Student: What is the target, and where does the binder sit?

Tutor: It is a heat shock protein, possibly a single domain. The site spans a helix near the start of the chain, the loop after it and a later loop region. Every structure and binding effect we discuss is computed, not measured.

Student: The target sequence is MLSDALSRLKRIEALQRLDFGVSPHDGWEPPMDLIETETELLAYVALPGVDTETIEIDASAGRLRLSGRRDRPEALRNAAILRLELPWGRFERQVAIPDAPYRVTREVCPGGLLIRLAKISRGAVA

The starting minibinder, our first working design, is HFPTKEEEAKEAKERAKEIVKGLAKELEENGLSLEILEKYMEIFEREFGPKGSNILEKIRIYFSAQVDELEEKGEYSEEELKEFRRKYLNQ

Does the E57N variant hold the target more tightly?

Tutor: Seemingly not; its predicted grip stays similar, so Glu57 remains. On binder helix 3, it forms a salt bridge with target Arg69 and touches Trp88 and Gly89. Neutral Asn instead hydrogen-bonds to Trp88's backbone, which may offset the loss.

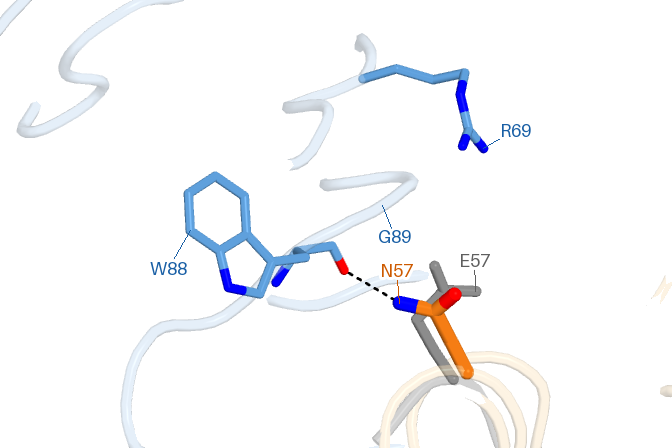
E57N beside target Arg69, Trp88 and Gly89, with the old side chain gray, the new orange and target residues blue. These views use one predicted model apiece and draw its polar contacts as dashes; the description keeps to bonds found in a majority of the models.

Student: Does binding rise after E8R/N54G/Y62Q?

Tutor: No, it is predicted to fall, and the variant has no reliable placement. Binder Glu8 had no steady contact, but Asn54 touched target Gly27, and Tyr62 lay against Ala14 and Leu15 while hydrogen-bonding to Arg11's backbone. Losing that ring could matter, though the changes cannot be separated.

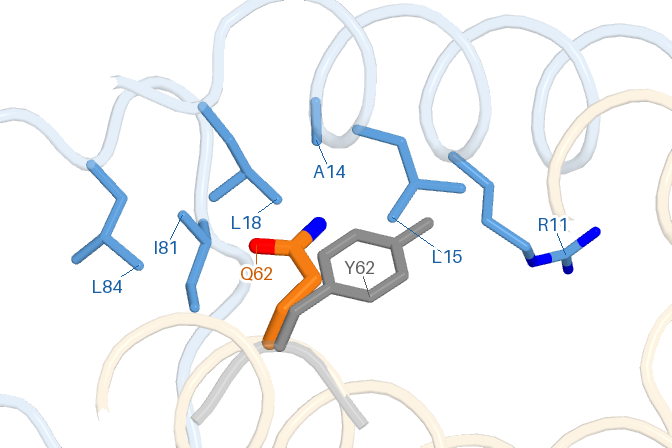
Y62Q among target Arg11, Ala14, Leu15, Leu18, Ile81 and Leu84.

Student: Is E8A a favourable change?

Tutor: It is predicted to be neutral, and is not kept. Ala, on helix 1, only grazes target His25, so little seems at stake here.

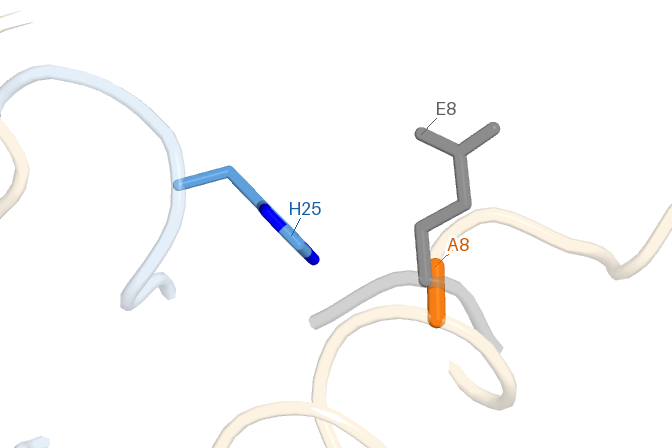
E8A near target His25.

Student: How would the binder fare with N54Y?

Tutor: Far better, by prediction, and this becomes the working design. Asn54, early in helix 3, touched only target Gly27. Tyr reaches Phe20, Ser23 and Trp28 too, hydrogen-bonds to Ser23's backbone and makes a backbone-to-backbone bond with Asp26. Binder Gly52 and Ser53 also gain hydrogen bonds to Asp26. A ring with a polar tip seems to suit this loop's mix of aromatic side chains and available backbone.

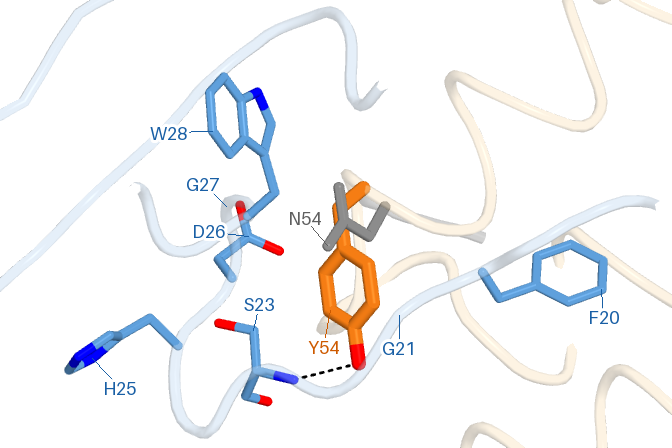
N54Y with target Phe20, Ser23, Asp26, Gly27 and Trp28.

Student: Does A24F/E57A sacrifice binding strength?

Tutor: Yes, a great deal of predicted strength, so Ala24 and Glu57 stay. On helix 1, Phe24 adds target Ile12 to Ala's contact with Gln16, while Ala57 gives up the Arg69 salt bridge. Binder Glu28 loses Ile12, and Gln66 its hydrogen bond to target Arg11. The ring may crowd the target helix, but either change could be responsible.

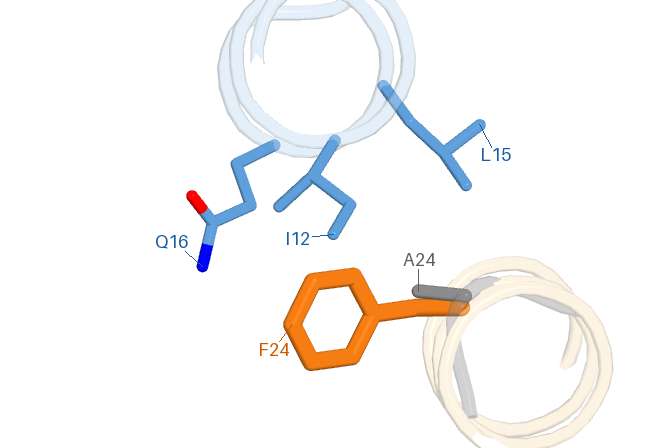
A24F against target Ile12, Leu15 and Gln16.

Student: Characterise the outcome of G52F/Y62F/E72R.

Tutor: Predicted binding improves, and all three join the working design. Phe62, on helix 3, loses Tyr's hydrogen bond to the backbone of target Arg11, but keeps Ala14, Leu15 and Leu18 and packs against Arg11 and Ile81. That largely greasy pocket plausibly suits a plain ring. Phe52, in a loop, only brushes target Ser23 and Asp26, where Gly had a backbone bond, and Arg72 newly skims target Asn78. No change can take sole credit.

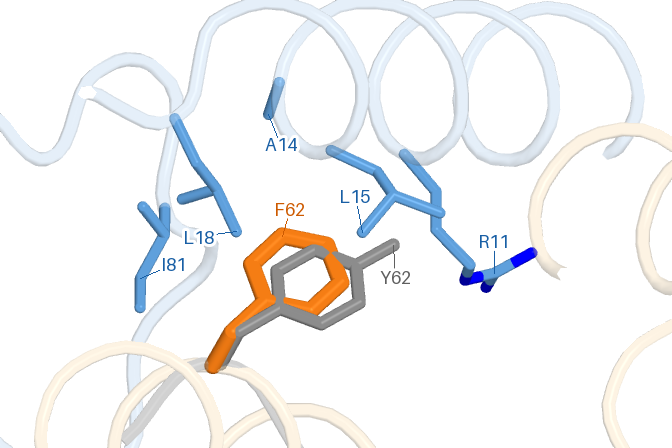
Y62F among target Arg11, Ala14, Leu15, Leu18 and Ile81.

Student: Does the F52H/E57W variant hold on more tightly?

Tutor: Seemingly not; its predicted grip loosens greatly, with no dependable pose. Binder Phe52 made only light contact, while Glu57 paired with target Arg69. Bulky, uncharged Trp may fit poorly there, though His52 could contribute.

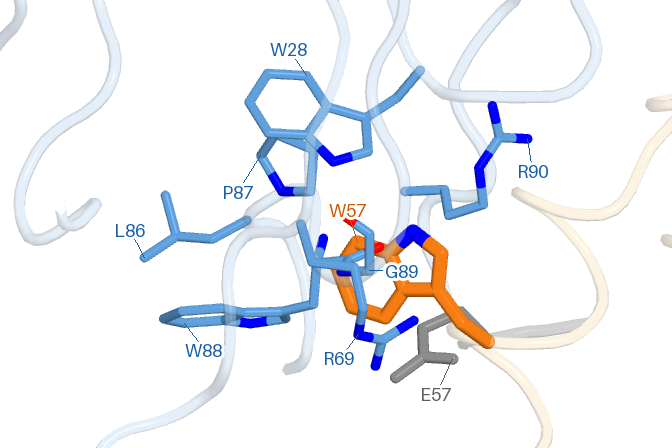
E57W, laid onto the earlier design's pose, near target Arg69, Trp88 and Gly89.

Student: Does binding rise after K13R?

Tutor: No, the prediction stays flat, and Lys13 remains. Both long, positive side chains reach from helix 1 to target Val22, so they appear interchangeable.

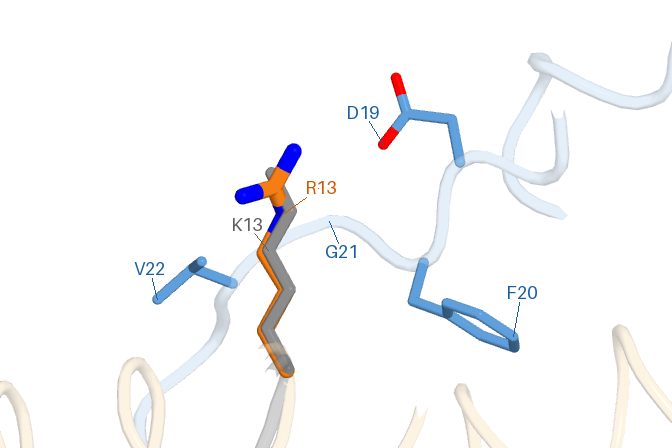
K13R beside target Asp19, Phe20, Gly21 and Val22.

Student: Is F52Y/I55T/E57N favourable?

Tutor: No, it is predicted to be strongly unfavourable. Tyr52 barely reaches target Ser23, Asn57 again trades its salt bridge for a backbone bond, and binder helix 1 loses contacts with target Gln16, Val22 and Ser23. Thr55 still meets target Phe20, but is smaller and more polar than Ile. Since E57N alone was neutral earlier, I suspect the other changes or the combination.

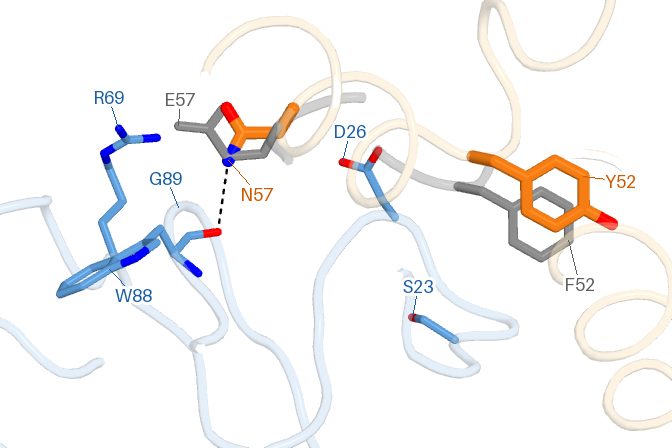
E57N and F52Y with target Ser23, Asp26, Arg69, Trp88 and Gly89.

Student: How would K51A/Y54W/E57F fare?

Tutor: Likely far worse than the working design. Ala51 drops a faint loop contact, and Phe57 cannot pair with target Arg69. Trp54 hydrogen-bonds to the backbone of target Phe20, but loses Tyr's bonds to Ser23 and Asp26 and its contacts with Val22 and Trp28. Binder Ser53 also lets go of Asp26.

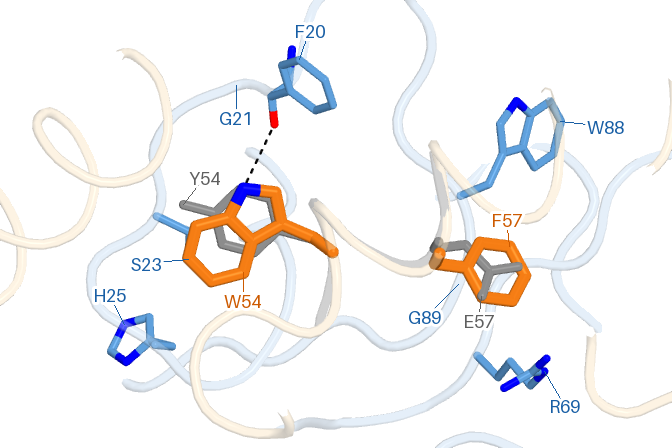
Y54W and E57F with target Phe20, Ser23, Arg69 and Trp88.

Student: Does K13W/Y54W/R72E sacrifice strength?

Tutor: Yes, predicted strength drops. Trp13 spreads from target Val22 onto Phe20 and Gly21, binder Lys17 gains backbone bonds to the target, and Glu72 leaves Asn78. Yet with Trp54, the bonds to target Ser23 and Asp26 vanish again, including binder Ser53's. The repetition suggests Trp disturbs the arrangement Tyr supports, although neither trial isolates it.

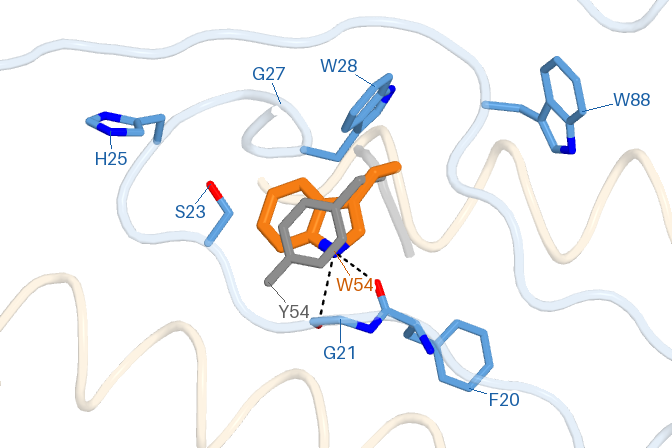
Y54W with target Phe20, Gly21, Ser23, Gly27 and Trp28.

Student: Characterise the outcome of L27A/I59L/Q66L.

Tutor: Binding is predicted to be impaired. Ala27, on helix 1, still touches target Ile12 with a smaller side chain, and Leu59 still meets Phe20. Leu66 rests on target Arg11 but cannot make Gln's hydrogen bond. Thinner packing, the lost bond or both may explain it.

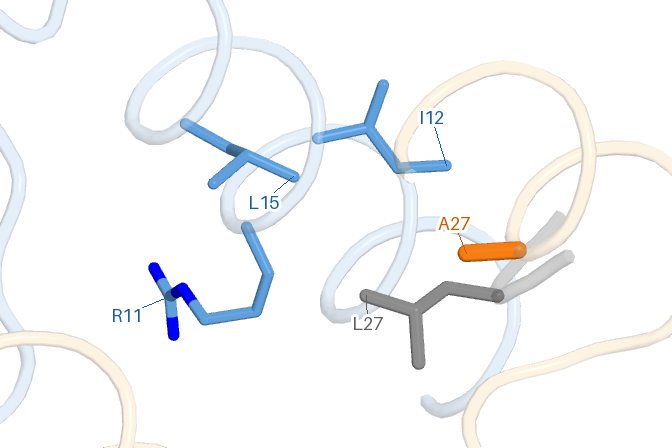
L27A facing target Arg11, Ile12 and Leu15.

Student: Does the G31S/P50R variant hold on more tightly?

Tutor: Seemingly yes; its predicted grip tightens, and both changes enter the working design. Both lie in binder loops. Ser31 just grazes target Arg8, where Gly had no steady contact, and Arg50 skims Asp26 as Pro did. Binder Lys5 even loses target Pro24, and Glu57 loses Trp88. The contacts do not explain the gain.

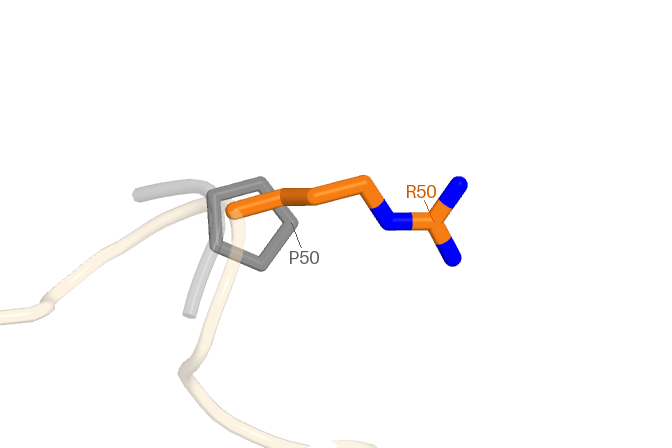
P50R, with no target residue close enough to be drawn.

Student: Does binding rise after I61K?

Tutor: No, it falls sharply in the prediction, and no convincing pose emerges. Ile61, midway along helix 3, nestles against target Arg72, Leu84 and Trp88. Lys would put a positive charge against nonpolar surface and beside an arginine, probably a poor match on both counts.

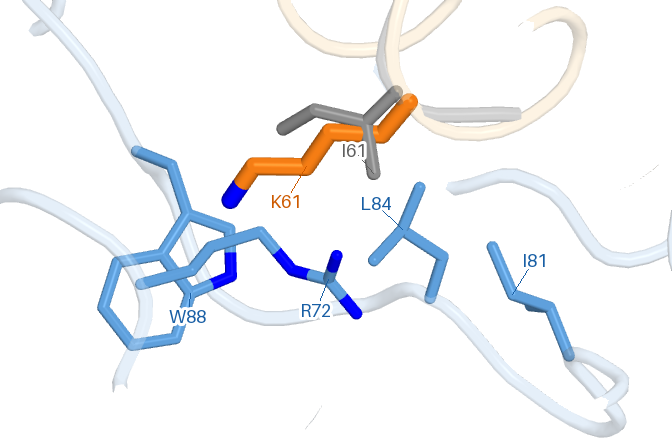
I61K, laid onto the earlier design's pose, among target Arg72, Ile81, Leu84 and Trp88.

Student: Is E28D/K51L favourable?

Tutor: Neither favourable nor harmful, by prediction, so it is set aside. Asp28 keeps Glu's contact with target Ile12, and Leu51 sits closer against Asp26 than Lys did. Binder Ala24 and Leu27 lose contacts with the target helix, so small gains and losses may cancel.

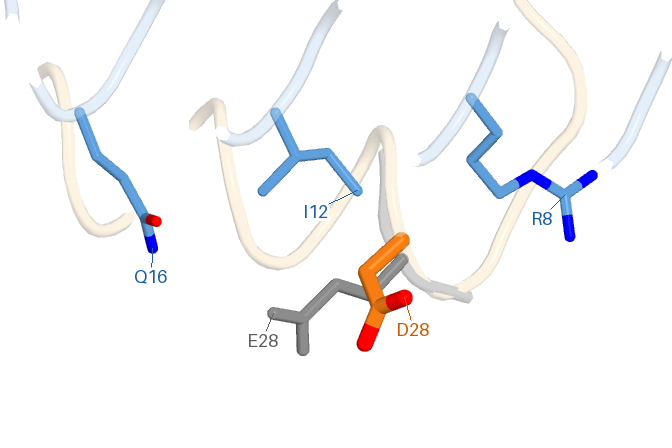
E28D near target Arg8, Ile12 and Gln16.

Student: How would A9V/N30S/R50K fare?

Tutor: Likely far worse than the working design. Val9, on helix 1, adds target Val22 and Pro24 to Ala's contact with Ser23, while Ser30 and Lys50 remain marginal. However, binder Lys13 loses target Val22, and Lys58 loses Phe20. Branched Val might displace the target loop, but that is uncertain.

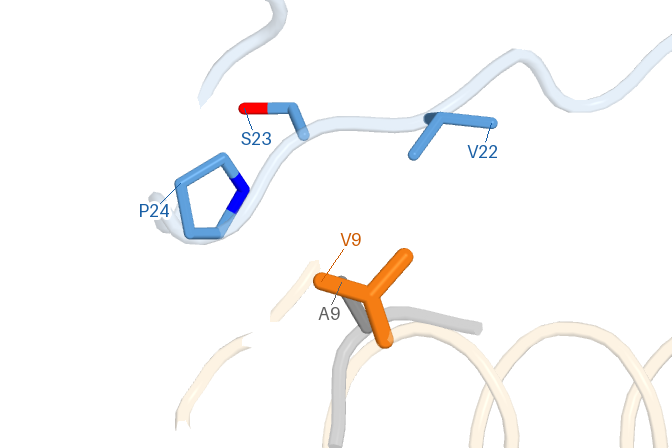
A9V against target Val22, Ser23 and Pro24.

Student: Does K73R sacrifice strength?

Tutor: No, predicted strength is preserved, and Lys73 stays. Either residue places a positive charge from helix 3 near target Arg11. Binder Glu69 loses its salt bridge to Arg11, with no evident cost.

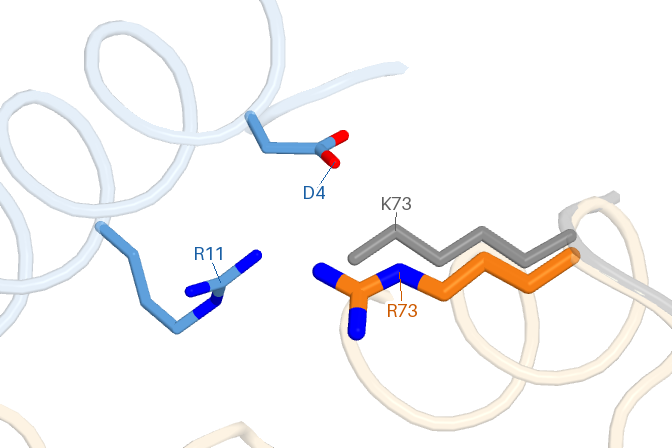
K73R near target Asp4 and Arg11.

Student: Which design comes out best?

Tutor: The one carrying G31S/P50R/G52F/N54Y/Y62F/E72R, which is predicted to bind far better than the start, with a confidently modelled interface.

Its sequence is HFPTKEEEAKEAKERAKEIVKGLAKELEENSLSLEILEKYMEIFEREFGRKFSYILEKIRIFFSAQVDELERKGEYSEEELKEFRRKYLNQ

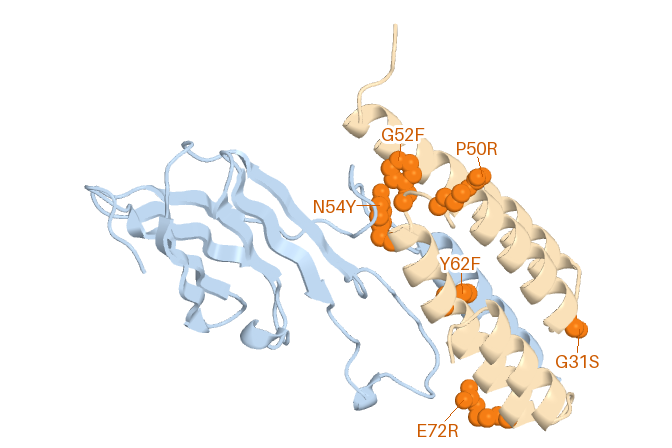
The final complex, with the target pale blue, the binder pale orange and side chains that differ from the start as orange spheres.

Student: What does this target want from a binder?

Tutor: The predictions favor a mostly nonpolar helix 3 face with well-placed hydrogen bonds. The clearest evidence is for Tyr54, which grips the target loop from Ser23 to Trp28 alongside binder Ser53, and for hydrophobic Ile61 against target Leu84 and Trp88. Binder Phe62 fills the pocket by target Leu15 and Ile81. Binder Ala16, Val20, Ile55 and Ile59 surround target Phe20, Lys58 bonds to target backbone, and Gln66 and Glu69 offer polar partners to target Arg11.

The predictions argue against Lys at binder position 61. Less certainly, because other changes came with them, they disfavor Trp at 54, polar replacements at 55 and 62, aromatics at 57, trimming Leu27, and extra bulk at 9 and 24. More contacts alone do not ensure better predicted binding.